# Designing a minibinder for an HK97 gp10 family phage protein

The target is an HK97 gp10 family phage protein from Sphingobium.

Target sequence: MKIDFSDIEFNMDEDIELTEAQLLEYVQKTTLDAQRDLILATPIRDGTARRGWVSTTPSKPYEEGVIENNVEYISSLNDGSSKQAPANFVENVVERYNQTGGE

Starting binder sequence: DDLAKYLQNFVRRVRDPNGNPRIVIIIRLSEGGLDRLIARLRRYIARLRRILRRAEEEGASERLIEYVRRRLRRAERSLRVALRARAHVRANQ

Computed backbone of the complex, before any changes:
Amino acid sequence: MKIDFSDIEFNMDEDIELTEAQLLEYVQKTTLDAQRDLILATPIRDGTARRGWVSTTPSKPYEEGVIENNVEYISSLNDGSSKQAPANFVENVVERYNQTGGE
Amino acid sequence: DDLAKYLQNFVRRVRDPNGNPRIVIIIRLSEGGLDRLIARLRRYIARLRRILRRAEEEGASERLIEYVRRRLRRAERSLRVALRARAHVRANQ
């Protein structure tokens, strides 16, 4: 087997560094980004449903983020009751963050 | 955006104790995604170990040998984090 040391230097510039802080920050950021996207996708009348999105980001590595909405009619909106958003707009937003394939 | 592959997010529609409907979204690490990351890290570590052995055998510069060693230590630390993350996900399922 022949080693090409110039390839080593090139590849080493692209190696993966993974820390607990990076995983924590990634879940935190994703939770907040998804909350923002949910707000933007939610129909507007007086802003109540948009303001209803509450997130809880994790404070420790490996823990989950939570976004919830307890507005009385949020499920009706997600069923398509408003012309401003299709049925399942919540699932459509969340699916943008699910990447199960690729490399 | 390399980490996006390692999340699993889902939507739940629930009613609170008072009967009001709500939507809950969970953002969490994916066991399958972590499995793929761990496999990638193990292959990379194996490659780095082979390169290091060959460099030592052929008398490569100390600068290059230490560079490979430093990258190997970094990759090994990353693997330990990924393994801990997977263990945590498995314990919570």

All structures and binding effects described here are computed, not measured.

## I51->L and R54->L

Problem: In the binder's first helix, I51 touches target I8 and R54 touches target I3. Is the I51->L, R54->L mutant predicted to bind more tightly than the parent sequence?

Solution: No, about as tightly. L51 still meets target I8, while L54 finds no lasting partner. The R54 contact seems dispensable, and the starting sequence remains the parent.

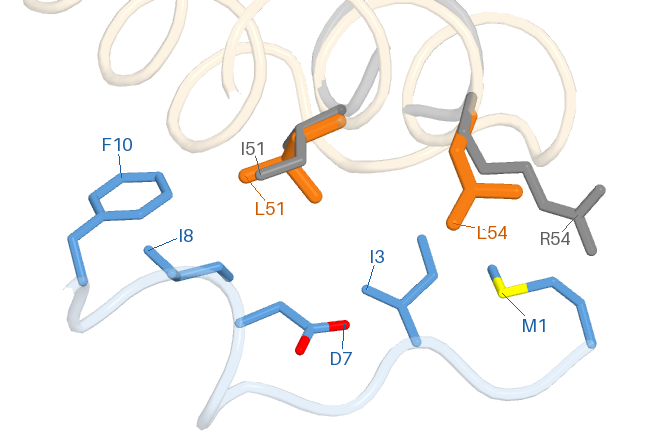
I51->L and R54->L near target I3 and I8, with old side chains gray, new ones orange and target residues blue. In every panel, a dashed line is a polar contact in that particular model; the text follows the consensus of the predictions, so the two can differ.

## A4->Y, I26->L and R47->Q

Problem: Loop residue A4 grazes target Y26 and Q99, second-strand I26 rests on target E64 and V66, and first-helix R47 meets target N11. Do A4->Y, I26->L and R47->Q compromise predicted binding?

Solution: No, it is intact, and the parent stays. L26 keeps the same partners, Q47 shifts to target F10, and Y4 only skims the surface, so its ring probably buries little.

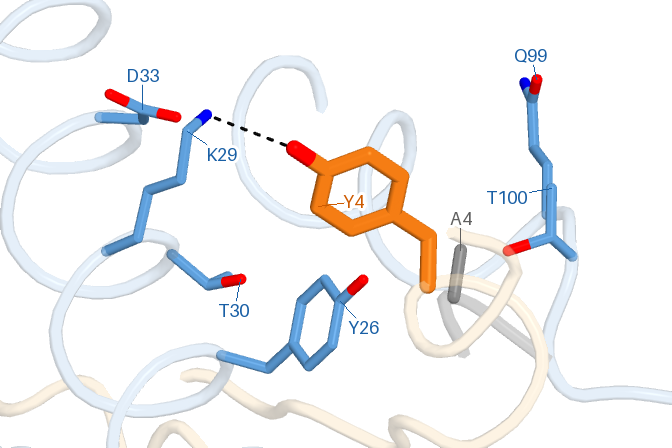
A4->Y near target Y26, K29 and T30.

## N9->E, Y44->Q and Y67->F

Problem: First-strand N9 brushes target Y97 and N98. Helical Y44 and Y67 both touch target M12, and Y44 also meets target D15. Would N9->E, Y44->Q and Y67->F give a better predicted binder?

Solution: No, an equivalent one, so none is kept. E9 leans on target Y97 and hydrogen-bonds through its backbone to target N98. F67 retains target M12, but Q44 makes only glancing contact. Gains and losses may cancel.

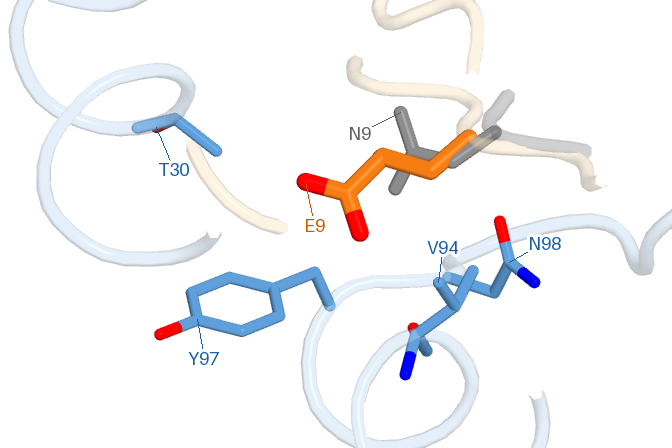
N9->E beside target V94, Y97 and N98.

## L48->F and V81->A

Problem: First-helix L48 touches target M12, and second-helix V81 sits against target L18, T19 and E20. Do L48->F and V81->A improve computed binding?

Solution: No, they bring a large regression and are dropped. F48 meets target I8 instead, A81 retains only target T19, and binder R74 loses its salt bridge to target D15. A bulky ring and a shortened side chain could each spoil the helices' fit.

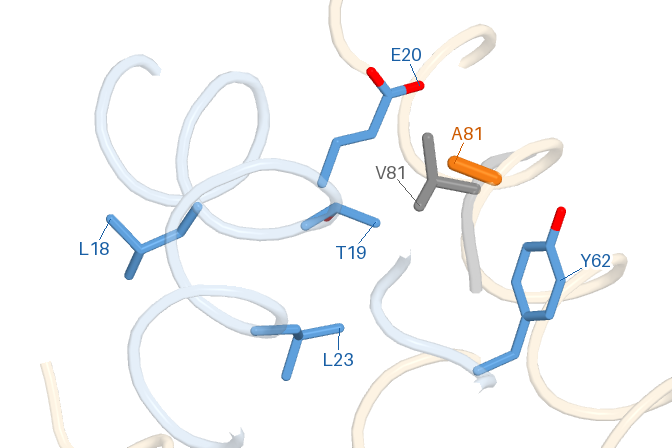
V81->A facing target L18, T19 and E20.

## L7->A and S78->T

Problem: First-strand L7 lies against target Y26. Second-helix S78 hydrogen-bonds to the backbone of target I16 and L18. Do L7->A and S78->T make a weaker binder in the model?

Solution: Not weaker, just equivalent, and the parent is unchanged. A7 still reaches target Y26. T78 preserves the hydrogen bonds, as expected of another small side chain with a hydroxyl.

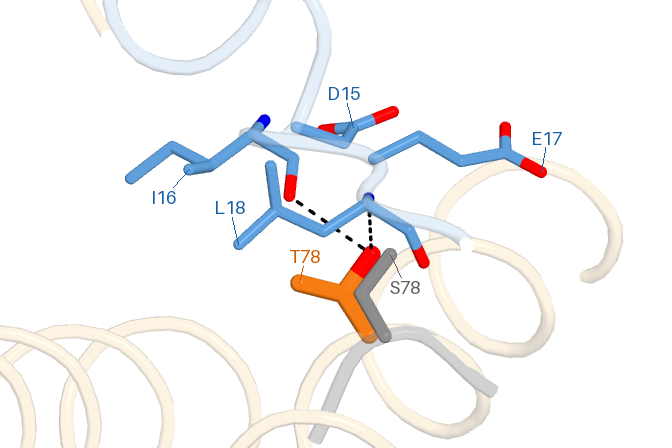
S78->T alongside target I16, E17 and L18.

## I23->F and A82->G

Problem: Second-strand I23 nestles among target W53, I74, N78 and V90, while second-helix A82 grazes target L18. Is the I23->F, A82->G mutant expected to hold on more tightly?

Solution: Seemingly not; its grip stays similar, and it is set aside. F23 keeps those neighbours and adds target S75, suggesting room for a ring. G82 stays at the fringe.

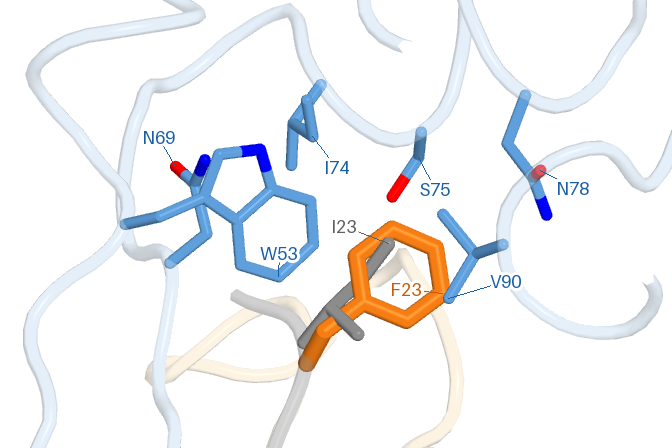
I23->F among target W53, I74, N78 and V90.

## R22->N and E58->F

Problem: Second-strand R22 forms a salt bridge with target E68 and touches target N70. First-helix E58 has no regular partner. Do R22->N and E58->F tighten predicted binding?

Solution: No, it is much the same, so the parent stands. N22 trades the salt bridge for a hydrogen bond to target N70, and F58 reaches target M1 and I3. The bridge is either worth little or offset by these additions.

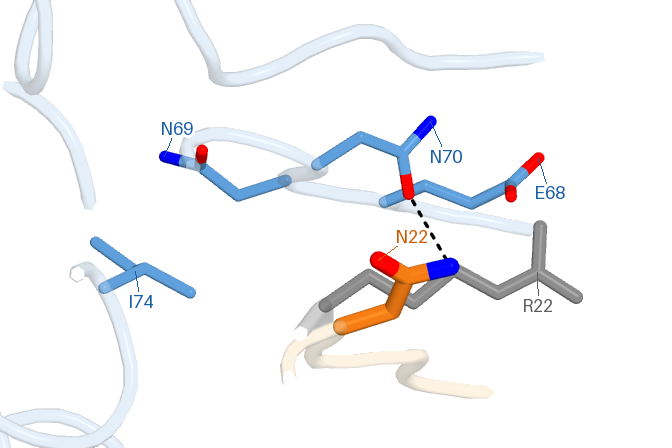
R22->N near target E68 and N70.

## L37->A and Y44->Q

Problem: In the first helix, L37 lightly touches target I16 and L18, and Y44 covers target M12 and D15. Do L37->A and Y44->Q compromise modelled binding?

Solution: They don't; they strengthen it, and this mutant becomes the parent sequence. A37 remains peripheral and Q44 keeps target D15. Binder Y6 now meets target L18, and binder L41 meets target I16. Smaller side chains may let the surfaces settle together, though Y44->Q brought no gain with its earlier companions, and neither substitution can be credited alone.

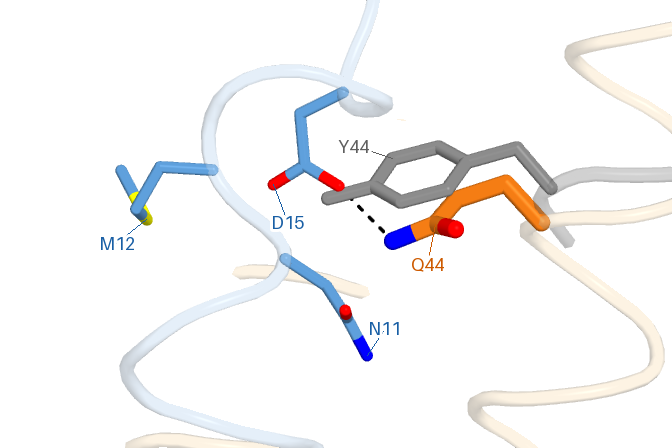
Y44->Q near target N11, M12 and D15.

## R22->A, A37->L and Y67->W

Problem: Binder R22 pairs with target E68, A37 skims target I16 and L18, and Y67 now touches target I8. Would R22->A, A37->L and Y67->W yield a better predicted binder?

Solution: No, a worse one, which is discarded. A22 loses the salt bridge, L37 presses on target I16, and W67 spans target I8 and M12. Binder Y6 also leaves target L18. Added bulk may undo the earlier settling, but the cause isn't isolated.

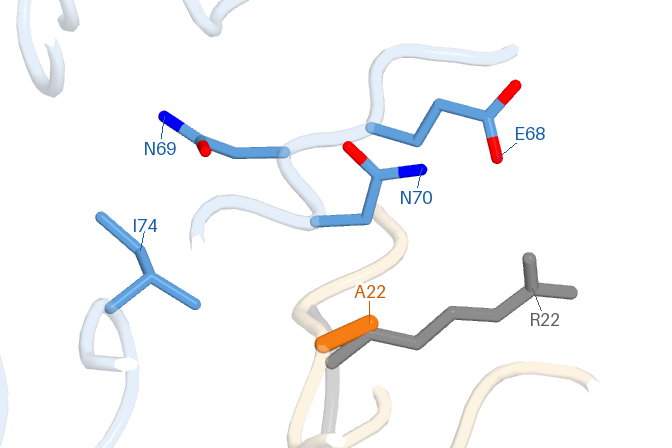
R22->A beside target E68 and N70.

## R36->A and R84->H

Problem: First-helix R36 has no consistent target contact, and second-helix R84 lies on target Y62. Are R36->A and R84->H a predicted improvement?

Solution: No, binding is neither better nor worse, and both arginines stay. A36 is likewise unengaged, and H84 still meets target Y62, a contact that apparently doesn't require arginine.

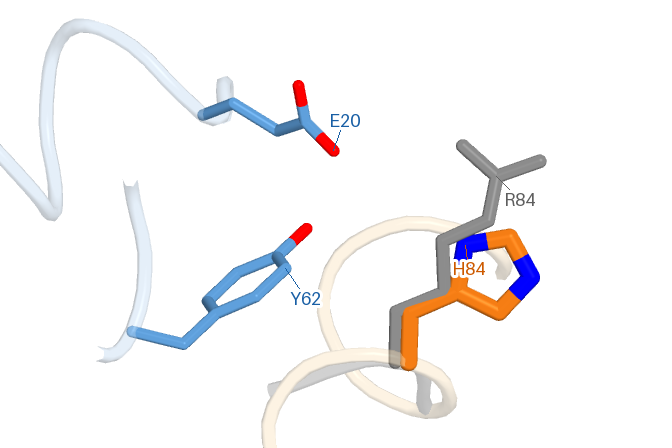
R84->H near target E20 and Y62.

## R22->M, Q44->Y and R84->K

Problem: Binder R22 bridges to target E68, Q44 touches target D15, and R84 touches target Y62. Do R22->M, Q44->Y and R84->K weaken computed binding?

Solution: No, it is comparable, and the parent holds. M22 lies along target E68 and N70, Y44 spreads over target N11, E14 and D15, and K84 forms a salt bridge with target E20. Binder I51 and R71 lose their contacts with target I8, perhaps offsetting any gain.

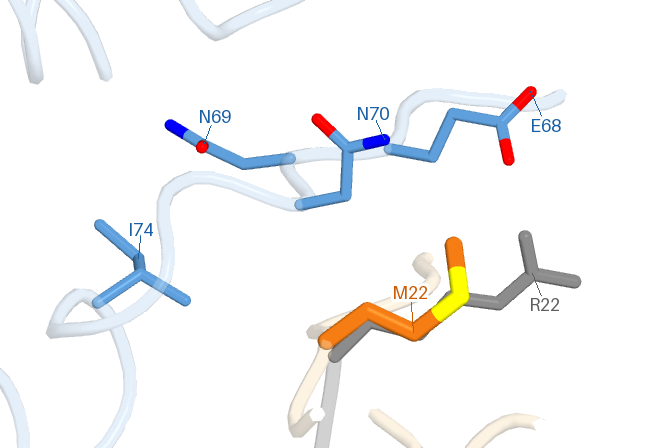
R22->M next to target E68 and N70.

## V24->K, S78->R and R84->M

Problem: Second-strand V24 touches target E68. Binder S78 sits against target E17 and hydrogen-bonds to the target L18 backbone, while R84 meets target Y62. Is the V24->K, S78->R, R84->M mutant predicted to grip more tightly?

Solution: Seemingly not; its grip loosens greatly, and it is rejected. K24 adds target V66, M84 keeps target Y62, and R78 forms salt bridges with target D15 and E17. However, the bond to target L18 disappears, as do contacts made by binder Y6, I25 and L41. Arginine may be too large at 78, however well its charge matches.

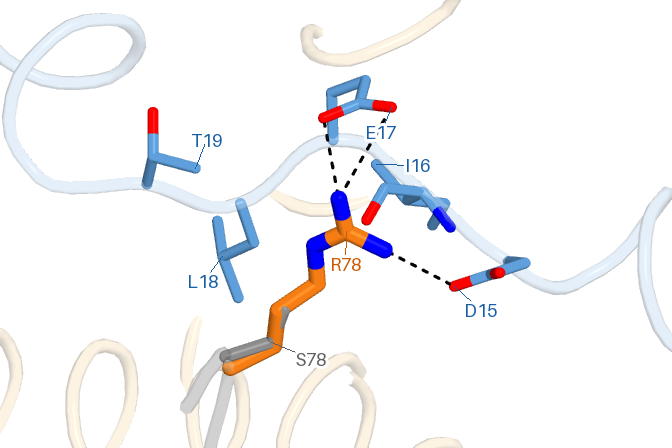
S78->R with target D15, I16, E17 and L18.

## V11->Y and S78->V

Problem: First-strand V11 rests against target V90, E91 and V94, and binder S78 bonds to the target L18 backbone. Do V11->Y and S78->V give tighter predicted binding?

Solution: No, looser, so neither is retained. Y11 adds hydrogen bonds to target N78 and E91, but neighbouring binder I25 loses target W53 and I67. V78 has no hydroxyl to bond with and touches only target I16. Crowding at 11 or the missing hydroxyl could be responsible.

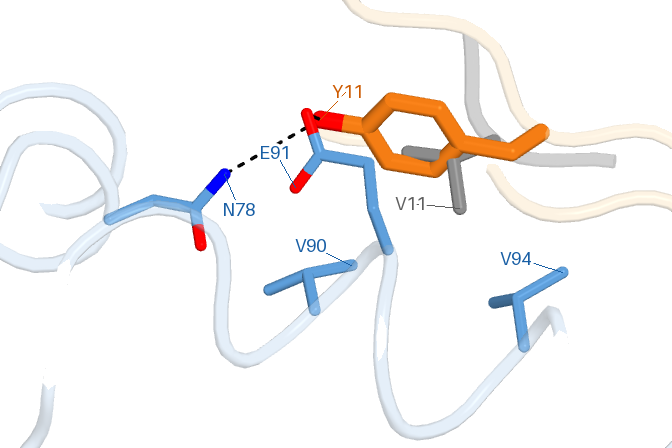
V11->Y among target N78, V90, E91 and V94.

## N9->L, R22->M and Y67->F

Problem: Binder N9 hydrogen-bonds with target Y97 and N98, R22 pairs with target E68, and Y67 touches target I8. Do N9->L, R22->M and Y67->F compromise predicted binding?

Solution: No, they strengthen it, giving a new parent sequence. L9 lies against target V94 and Y97 while keeping its backbone bond to target N98. M22 covers target E68 and N70, and F67 meets target F5 and F10. Extra nonpolar burial is the likely benefit. M22 and F67 each appeared in neutral mutants, which hints at L9 without isolating it.

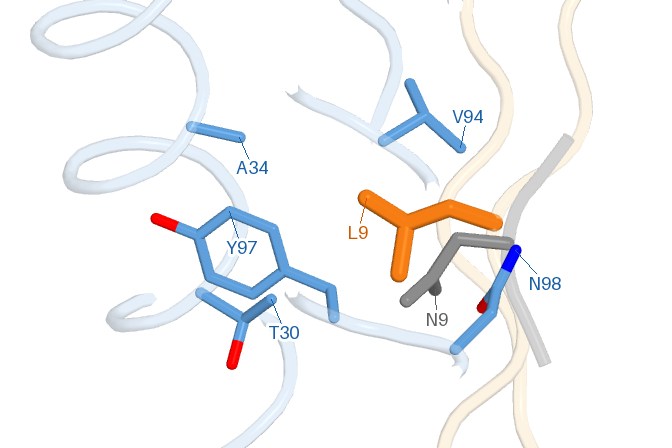
N9->L beside target V94, Y97 and N98.

## D16->N and R63->K

Problem: First-strand D16 just brushes target N70, and second-helix R63 has no stable partner. Would D16->N and R63->K make a better binder in the model?

Solution: No, an equivalent binder, and the parent carries on. N16 and K63 are as uninvolved as their predecessors, which probably explains the indifference.

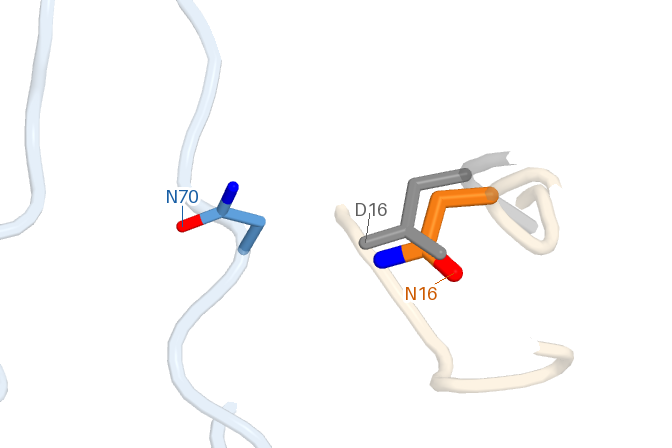
D16->N near target N70.

## I23->N and Q44->Y

Problem: Binder I23 fills the space by target W53, I74, N78 and V90, and its backbone bonds to target N69. Binder Q44 touches target D15 and bonds to the target I16 backbone. Do I23->N and Q44->Y improve predicted binding?

Solution: No, this is a regression and goes no further. N23 loses both the close fit and the backbone bond. Y44 touches target E14 and D15 without a hydrogen bond. Since Q44->Y was tolerated in another combination, an underfilled pocket at 23 is the stronger suspect.

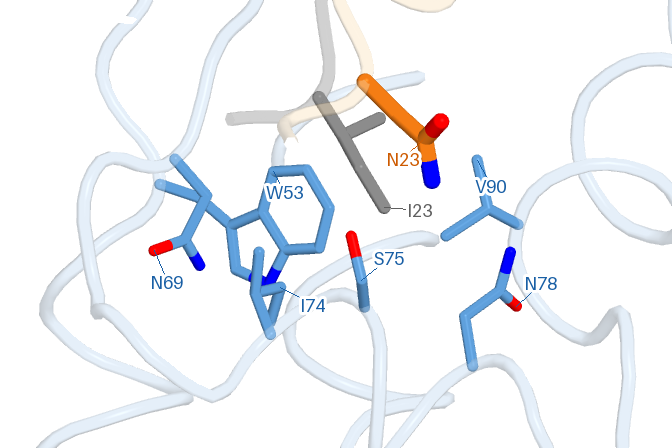
I23->N near target W53, N69, I74 and V90.

## L3->F and P21->K

Problem: Loop residue L3 touches target Y26, and second-strand P21 skirts the target between N70 and S75. Are L3->F and P21->K expected to make a weaker binder?

Solution: Not weaker, merely equal, so the parent remains. F3 keeps target Y26 and K21 reaches target S75. Both positions appear to tolerate a larger side chain.

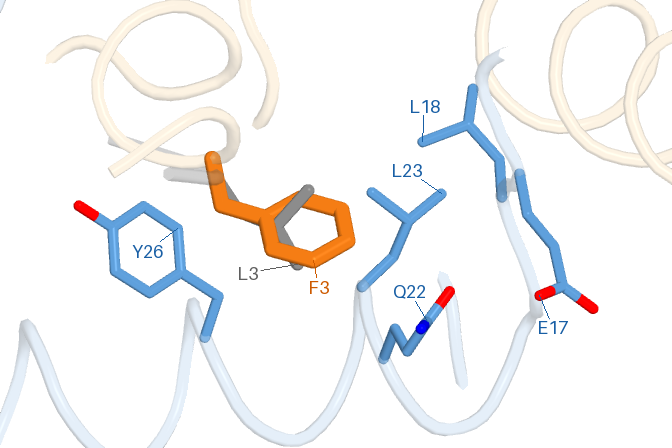
L3->F near target L18, L23 and Y26.

## Q8->S and I23->H

Problem: First-strand Q8 grazes target N98, and binder I23 occupies the pocket beside target W53. Does the Q8->S, I23->H mutant have a firmer predicted hold?

Solution: Seemingly not; the hold is similar, and neither substitution is adopted. S8 bonds to the target E103 backbone. H23 loses target W53, but retains target I74, V90 and the backbone bond to N69, and hydrogen-bonds to target N78. The pocket seems to accept a polar residue that fills it adequately.

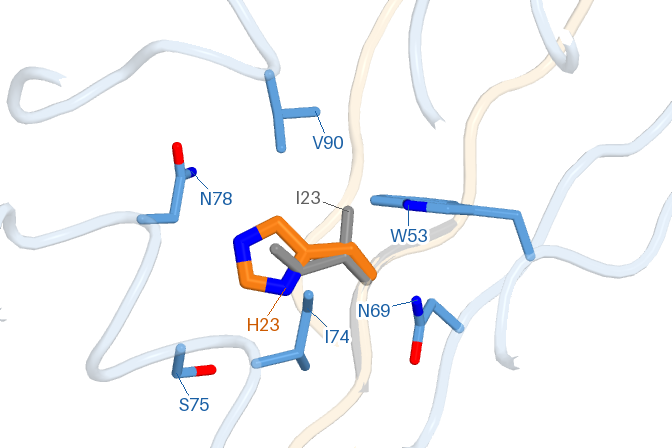
I23->H among target W53, I74, N78 and V90.

## What this target wants

The best design carries N9->L, R22->M, L37->A, Y44->Q and Y67->F. It is predicted to bind better than the start, with a confidently modelled interface.

Final sequence: DDLAKYLQLFVRRVRDPNGNPMIVIIIRLSEGGLDRAIARLRRQIARLRRILRRAEEEGASERLIEFVRRRLRRAERSLRVALRARAHVRANQ

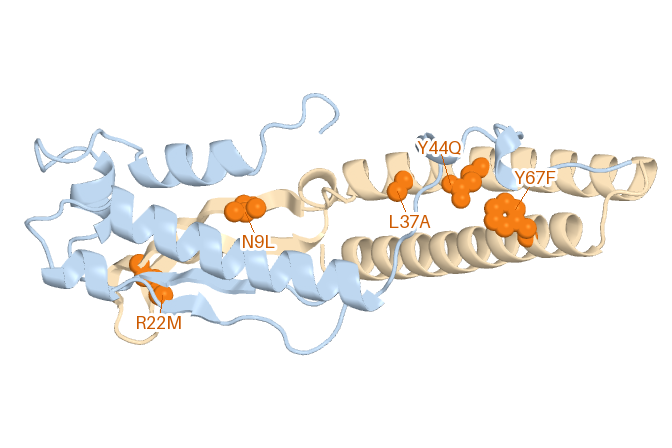
The final complex, with the target pale blue, the binder pale orange and side chains that differ from the start as orange spheres.

The predictions favor a binder strand whose I23, I25 and I27 pair through their backbones with target N69, I67 and G65, while their side chains meet nonpolar target residues. Position 23 accepts isoleucine, phenylalanine or histidine, whereas asparagine looks unsuitable. On the neighbouring strand, the best design places L9 and V11 against target V94. Position 22 can do without its salt bridge.

In the helices, the predictions favor a small hydroxyl-bearing residue at 78 for the target L18 backbone, and keeping V81 and L48. Compact A37 and Q44 work as a pair near target D15 and I16, and F67 suits target F5 and F10. Position 84 can touch target Y62 with several side chains.

Mutants with arginine or valine at 78, tyrosine at 11, tryptophan at 67, or F48 with A81 all have poorer predicted binding, though each carries several substitutions. New salt bridges and hydrogen bonds don't rescue them, so the predictions favor preserving the close fit over adding polar contacts.